The target is a CdiI immunity protein domain-containing protein from Gammaproteobacteria.

Target sequence: MSRESELRDEFPILAYLLECWYYQGIWTEFKNDEEIWEKAFESAESHGLLAAFNESSTMLGRSETEIHEFIQLFSEANLNADVSYSKEWLYKLYHWLKSRCSGKVL

Starting minibinder sequence: SSSEKTLKLVDELMEALEEASKELGIKPNKTMIKERLLEGVNNMSEEDAKEIVELVKEEGDMKKKFRAIIMIAKGYSAEDVLKFLKSN

Predicted starting complex, target first:
């Protein structure tokens, strides 16, 4: 099983987000990451948001190099000129998802 | 026309993508994906493109269906996409 296939099986929602939203030229359509995430998840149900949040939490436990490798495999956008940007992106996504999951509970 | 045939095949791929995407609960960037699929289908023979679209539509595994469509959008050859779709 290829590395790409293994990562897609473990992180299907993160891979989908990167492949289906993060293309070269994305910043002519969207101002920032949060605008992208709002569109991508606008119809998501609570269990889908929780699943996405859990994926981001699990990936944050990985090394910066592994996070960078994942983003480079699935994103075509110029997100990640260096390793620290990749982790910063994921950390922002994690907190965005966390706030959405907390807001939906209760 | 061949242009019209290409658009029809791409529209069918977009419908399949939306179907597969429901399982993940996340919407595709339709404009970007459609443009990539147009390019990918135009780079295939008509025969290969038709076979691929039929196999994608018949595919019952939503993860496999999704992957095949993304492979087309990423510029994989018709040979590679067909091999993937026909694998177990």
């Amino acid at each position: 099983m290829s590395r790409e296939s293994e990562l897609r099986d473990e992180f299907p929602i993160l891979a989908y987000l990167l492949e289906c939203w993060y293309y070269q030229g994305i910043w002519t359509e969207f101002k920032n990451d949060e605008e992208i995430w709002e569109k991508a998840f606008e119809s998501a149900e609570s269990h889908g948001l929780l699943a996405a949040f859990n994926e981001s939490s699990t990936m944050l436990g990985r090394s910066e190099t592994e996070i960078h490798e994942f983003i480079q495999l699935f994103s075509e956008a110029n997100l990640n000129a260096d390793v620290s940007y990749s982790k910063e992106w994921l950390y922002k996504l994690y907190h965005w998802l966390k706030s959405r999951c907390s807001g939906k509970v209760l | 026309s061949s242009s019209e045939k290409t658009l029809k095949l791409v529209d069918e791929l977009m419908e399949a993508l939306e179907e597969a995407s429901k399982e993940l609960g996340i919407k595709p960037n339709k404009t970007m994906i459609k443009e990539r699929l147009l390019e990918g289908v135009n780079n295939m023979s008509e025969e290969d493109a038709k076979e691929i679209v039929e196999l994608v539509k018949e595919e019952g595994d939503m993860k496999k269906k999704f992957r095949a469509i993304i492979m087309i959008a990423k510029g994989y050859s018709a040979e590679d996409v067909l091999k993937f779709l026909k694998s177990n």

All structures here are predicted, and every binding outcome is computed from their interfaces rather than measured.

## Mutant 1: K74E

Our model suggests that K74E severely hinders recognition of the target. In the starting design, Lys74 on binder helix 4 forms a salt bridge with target Glu19. The mutant cannot be placed reliably on the target, so its contacts are unknown, but a glutamate here would probably turn attraction into repulsion. The starting design remains the current lead.

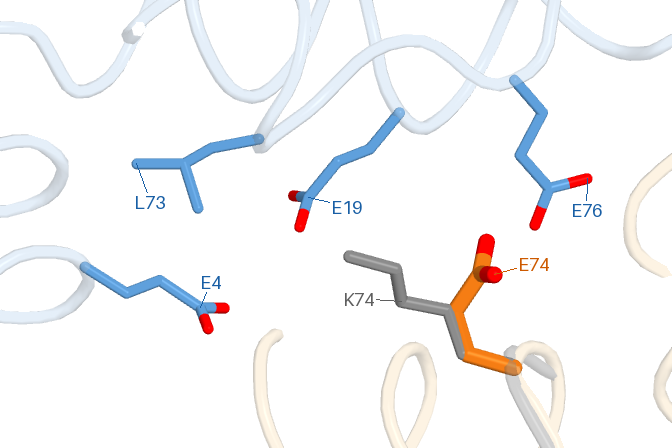
K74E laid onto the starting pose near target Glu19 and Glu76, with the old side chain gray, the new one orange and target residues blue. Each close-up shows one of several predicted models, with close polar atoms joined by dashes; a bond that most other predictions lack is treated as absent in the text.

## Mutant 2: K83E

The K83E mutant, modelled in complex with the target, is seemingly a stronger binder. Neither lysine nor glutamate at this helix 5 position keeps a lasting contact with the target. Elsewhere, binder Arg67 loses its salt bridge to target Glu19. The contacts do not explain the gain, but K83E is carried forward in the current lead.

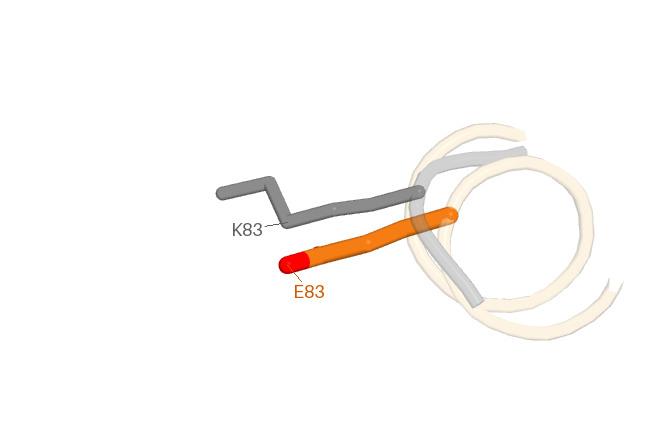
K83E, with no target residue near enough to be drawn.

## Mutant 3: K74R

The K74R mutant is predicted to bind about as tightly as the current lead. Arginine gives up lysine's salt bridge to target Glu19 for one to Glu76, rests against both glutamates, and hydrogen-bonds to the backbone of target Phe74. With the positive charge preserved, this looks like an even trade. The lead keeps Lys74.

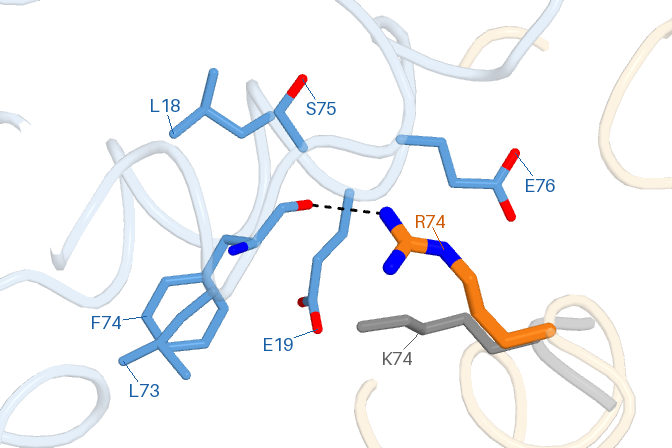
K74R beside target Glu19, Phe74 and Glu76.

## Mutant 4: E23Q

What E23Q does, in the prediction, is reduce binding. Glu23 on binder helix 1 makes a hydrogen bond through its backbone to target His47, whereas Gln23 has no persistent contact. Glutamine has the same backbone atoms, so removing the charge may act indirectly, by shifting how this part of the helix sits. The substitution is dropped.

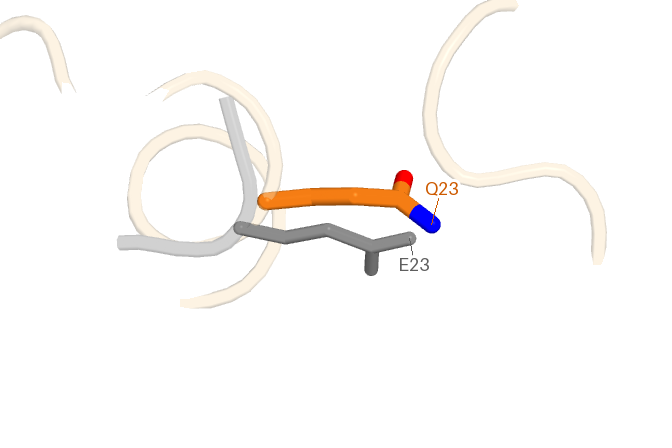
E23Q, with no target residue within drawing range.

## Mutant 5: R36H+V81I

Our model suggests that R36H+V81I hinders recognition of the target. Arg36 on binder helix 2 forms a salt bridge with target Glu76; the shorter, mostly neutral histidine lies against target Tyr23 instead. Binder Met32 trades target Cys20 for target Ile26, and binder Ile33 picks up Tyr23. Position 81 on helix 5 makes no regular target contact in either form. The lost bridge is the likelier cause, though the pair is not separated, and neither is kept.

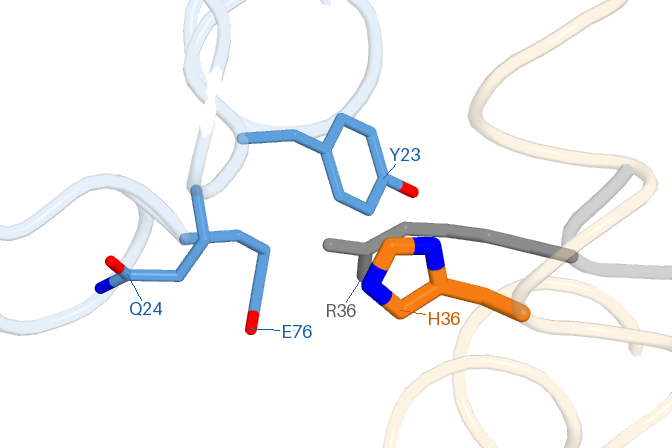
R36H with target Tyr23, Gln24 and Glu76.

## Mutant 6: N29Y

Modelled with the target, the N29Y mutant appears to be a weaker binder. Asn29, in the binder loop between helices 1 and 2, shares a backbone-to-backbone hydrogen bond with target Cys20 and touches Trp21. Tyrosine reaches target Trp21, Tyr23 and Phe30 and hydrogen-bonds to target Glu29, but the backbone bond disappears. The large ring may win its contacts by displacing the loop. The lead is unchanged.

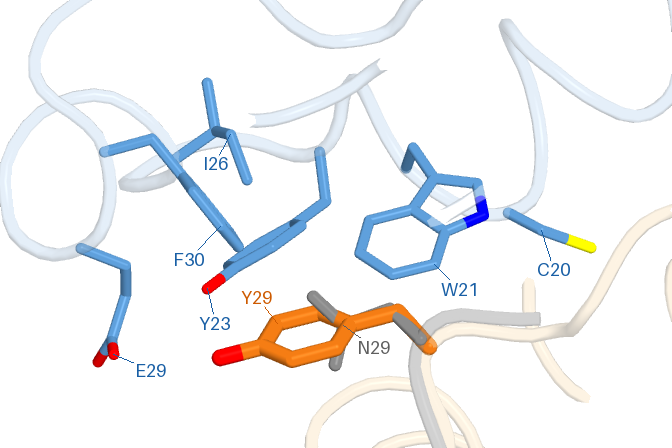
N29Y among target Cys20, Trp21, Tyr23, Glu29 and Phe30.

## Mutant 7: R67N

The R67N mutant is expected to bind less tightly than the current lead. Arg67 on binder helix 4 forms a salt bridge with target Glu4 while lying against the like-charged target Arg8. Asparagine still touches Arg8 and adds a hydrogen bond to target Tyr16. It removes the charge conflict, but this small polar residue apparently offers too little to replace the bridge, and it is set aside.

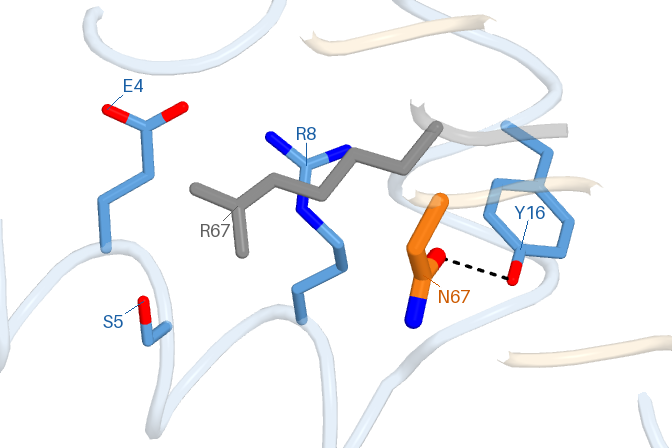
R67N near target Glu4, Arg8 and Tyr16.

## Mutant 8: R67F

The computed effect of R67F is to boost binding. Phenylalanine also sheds both the Glu4 bridge and the charge conflict, but its ring settles against target Arg8, Pro12 and Ala15. Set beside the asparagine result, this suggests that the patch rewards broad nonpolar coverage.

The binder loop also adjusts. Its Gly25 gains backbone hydrogen bonds to target Glu45 and His47, and its Ile26 leaves target Leu17, Ala40 and Phe41 for Ile13. R67F joins K83E in the current lead.

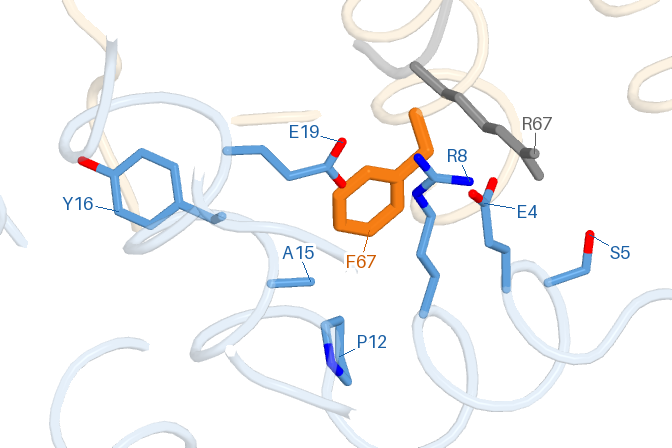
R67F with target Glu4, Arg8, Pro12 and Ala15.

## Mutant 9: K27P

Our model suggests that K27P greatly hinders recognition of the target. Like lysine, proline at this loop position bonds through its backbone to target Tyr16 and touches Ser43, and it adds target Ala44. Binder Ile26 and Asn29 gain contacts too, so the interactions do not account for the drop. Proline may strain the loop at this point. Lys27 stays.

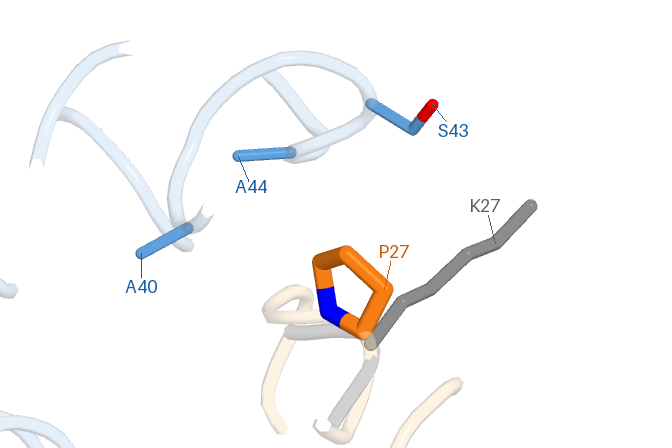
K27P alongside target Ala40, Ser43 and Ala44.

## Mutant 10: M32F

The M32F mutant, modelled in the complex, is seemingly a much weaker binder. Both side chains at this helix 2 position lie against target Cys20 and Tyr23. However, binder Glu23 and Gly25 lose their backbone hydrogen bonds to the target's Glu45 and His47 segment, and binder Ile26 returns to target Leu17, Ala40 and Phe41. The rigid ring plausibly shifts the binder where flexible methionine fits. It is not adopted.

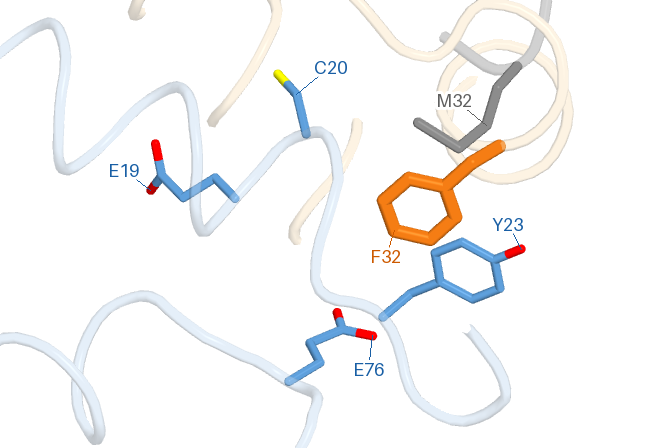
M32F facing target Cys20 and Tyr23.

## Mutant 11: L24W

The L24W mutant is predicted to bind far less tightly than the current lead. Leu24 on binder helix 1 only grazes target Ile13, His47 and Gly48, while tryptophan presses against target Pro12, Ile13 and Tyr16. Binder Gly25 loses its bonds to Glu45 and His47, and the backbone of binder Lys27 switches from target Tyr16 to Trp21 and Ala40. The added bulk seems to unseat the neighbouring loop, and the substitution is discarded.

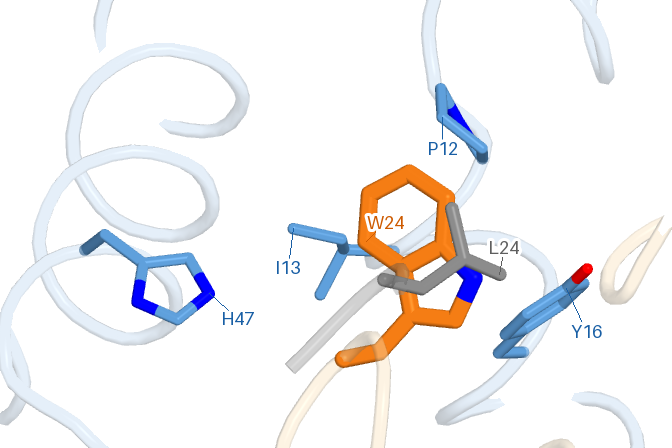
L24W with target Pro12, Ile13, Tyr16 and His47.

## Mutant 12: V10I+M32F

What V10I+M32F does, according to the model, is sharply reduce binding. Position 10 on binder helix 1 has no sustained target contact before or after. Phe32 again keeps methionine's partners, target Cys20 and Tyr23, and the backbone bonds from binder Glu23 and Gly25 again vanish. Binder Ser21 gains a hydrogen bond to target Tyr16, but the result resembles M32F alone, with no sign of rescue by V10I. Both are dropped.

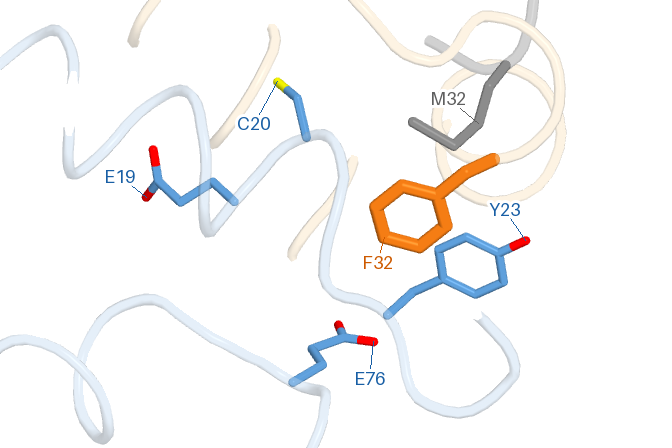
M32F in the double mutant, near target Glu19, Cys20 and Tyr23.

## Mutant 13: L24M+K74R

Our model suggests that L24M+K74R enhances recognition of the target. Binder Met24 nestles against target Ile13, which leucine only brushes. Binder Arg74 keeps lysine's salt bridge to target Glu19 and its hydrogen bond to the target Phe74 backbone. It adds packing against Phe74 and a bridge to target Glu76, despite approaching the positive target Arg8.

K74R alone is neutral on an earlier lead, and L24M is not tested alone, so the gain could come from either or both. The pair enters the current lead.

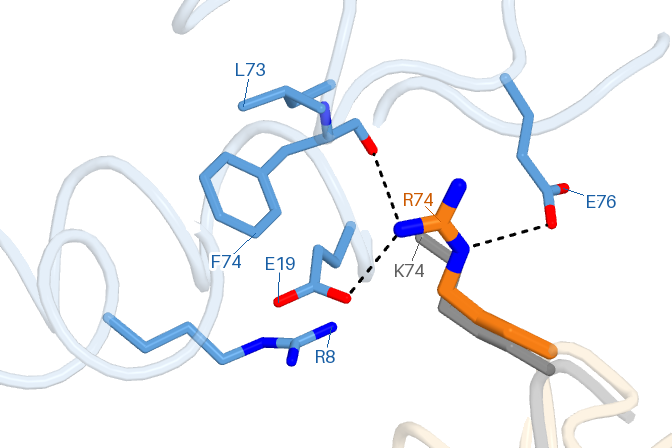
K74R among target Arg8, Glu19, Phe74 and Glu76.

## Mutant 14: M32F

Modelled on the updated lead, the M32F mutant appears to be a far weaker binder. Phenylalanine retains methionine's contact with target Tyr23 but loses Cys20. Binder Gly25 once more parts from target Glu45 and His47, and binder Lys27 leaves target Ser43 while gaining a backbone bond to Trp21. The recurring loop disturbance supports the idea that the ring fits poorly here. Met32 is retained.

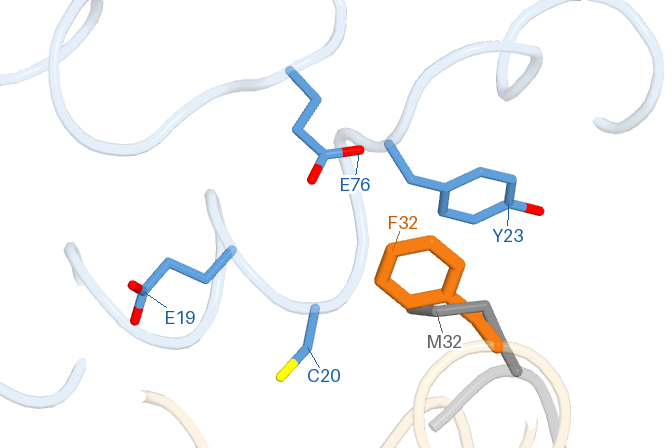
M32F beside target Cys20, Tyr23 and Glu76.

## Mutant 15: I33L+K63I

The I33L+K63I mutant is computed to bind far less tightly than the current lead. Binder Ile33 on helix 2 just skims target Cys20. Lys63 on helix 4 holds target Asp9 through a salt bridge and a hydrogen bond to its backbone, and rests on Pro12. No dependable pose emerges for the mutant. Isoleucine cannot supply lysine's polar interactions, which is a plausible cause, but I33L may contribute. Neither is kept.

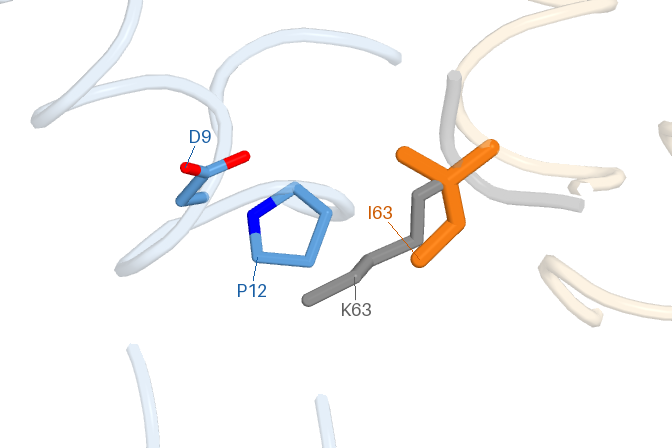
K63I with target Asp9 and Pro12.

## Mutant 16: K27I+Y76E

The predicted effect of K27I+Y76E is to reduce binding greatly. Binder Ile27 preserves lysine's contacts with target Tyr16 and Ser43. Binder Tyr76, in the loop after helix 4, hydrogen-bonds to target Glu4 and Arg8, whereas its replacement puts a negative charge beside Glu4. Binder Met71 also loses target Arg8, and binder Arg74 loses its bridge to target Glu76. The contacts point toward Y76E, although it is not isolated. The lead stands.

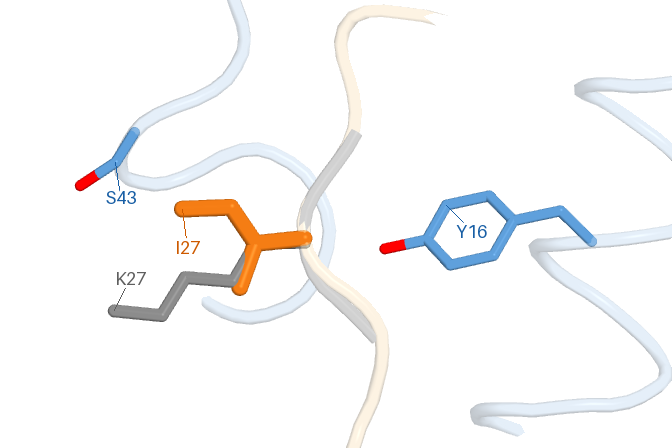
K27I next to target Tyr16 and Ser43.

## Mutant 17: K63R

Our model suggests that K63R hinders recognition of the target. Arginine keeps the hydrogen bond to the backbone of target Asp9 and the contact with Pro12, but lies against Asp9 without forming lysine's salt bridge. Positive charge alone seems insufficient, and lysine's reach may place it better. Lys63 stays.

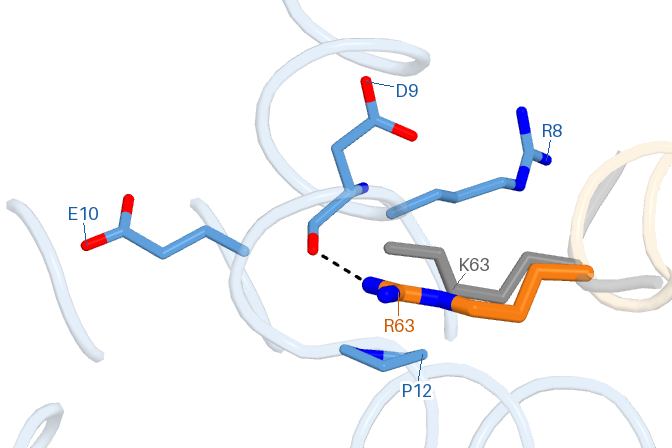
K63R near target Arg8, Asp9 and Pro12.

## Mutant 18: N29P

The N29P mutant, modelled in complex with the target, is seemingly a stronger binder. In the current lead, binder Asn29 touches target Trp21 and hydrogen-bonds to Tyr23. Proline gives up that bond and tucks against both target Cys20 and Trp21. Its compact ring may suit this nonpolar spot and steady the loop without the bulk of tyrosine. N29P is carried forward.

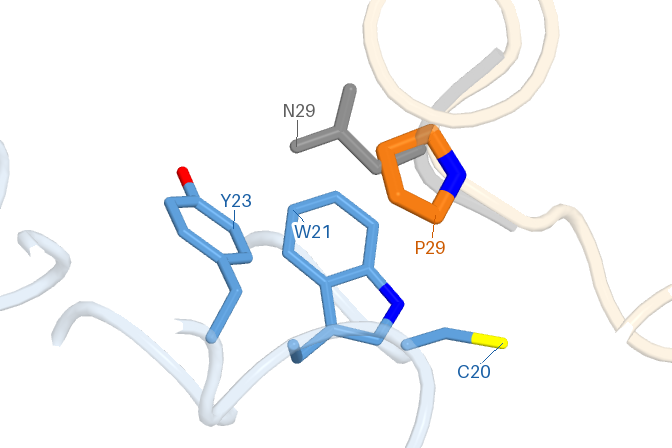
N29P with target Cys20, Trp21 and Tyr23.

## What the predictions favor

The best design overall carries L24M+N29P+R67F+K74R+K83E and is predicted to bind far better than the starting design.

Final sequence: SSSEKTLKLVDELMEALEEASKEMGIKPPKTMIKERLLEGVNNMSEEDAKEIVELVKEEGDMKKKFFAIIMIARGYSAEDVLEFLKSN

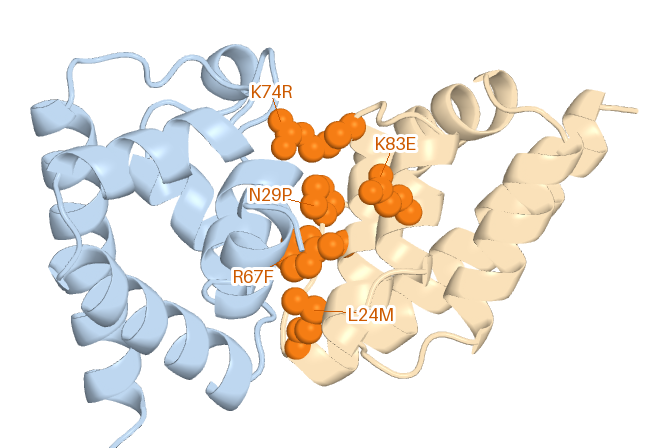
The whole final complex, with the target pale blue, the binder pale orange and side chains that differ from the start as orange spheres.

The predictions favor positive binder residues opposite the target's acidic groups: lysine at 63 for Asp9, arginine at 36 for Glu76, and lysine or arginine at 74 for Glu19, with arginine also reaching Glu76. Binder Tyr76 supplies hydrogen bonds to target Glu4 and Arg8.

They also favor nonpolar side chains sized to each site. Binder Phe67 covers target Arg8, Pro12 and Ala15, compact Pro29 meets target Cys20 and Trp21, and flexible Met24 and Met32 meet target Ile13 and Tyr23, respectively. Binder Ile26, Phe66 and Ile70 add packing around target Tyr16 and Cys20, though no substitution tests them.

The changes to avoid are an acid at binder position 74 and probably 76, the bulky aromatics tried at 24, 29 and 32, proline at 27, glutamine at 23 and arginine at 63. Extra side-chain contact does not guarantee better predicted binding, and every mutant seen to lose the backbone bonds from binder Gly25 to target Glu45 and His47 fares far worse, so the predictions favor keeping that loop seated.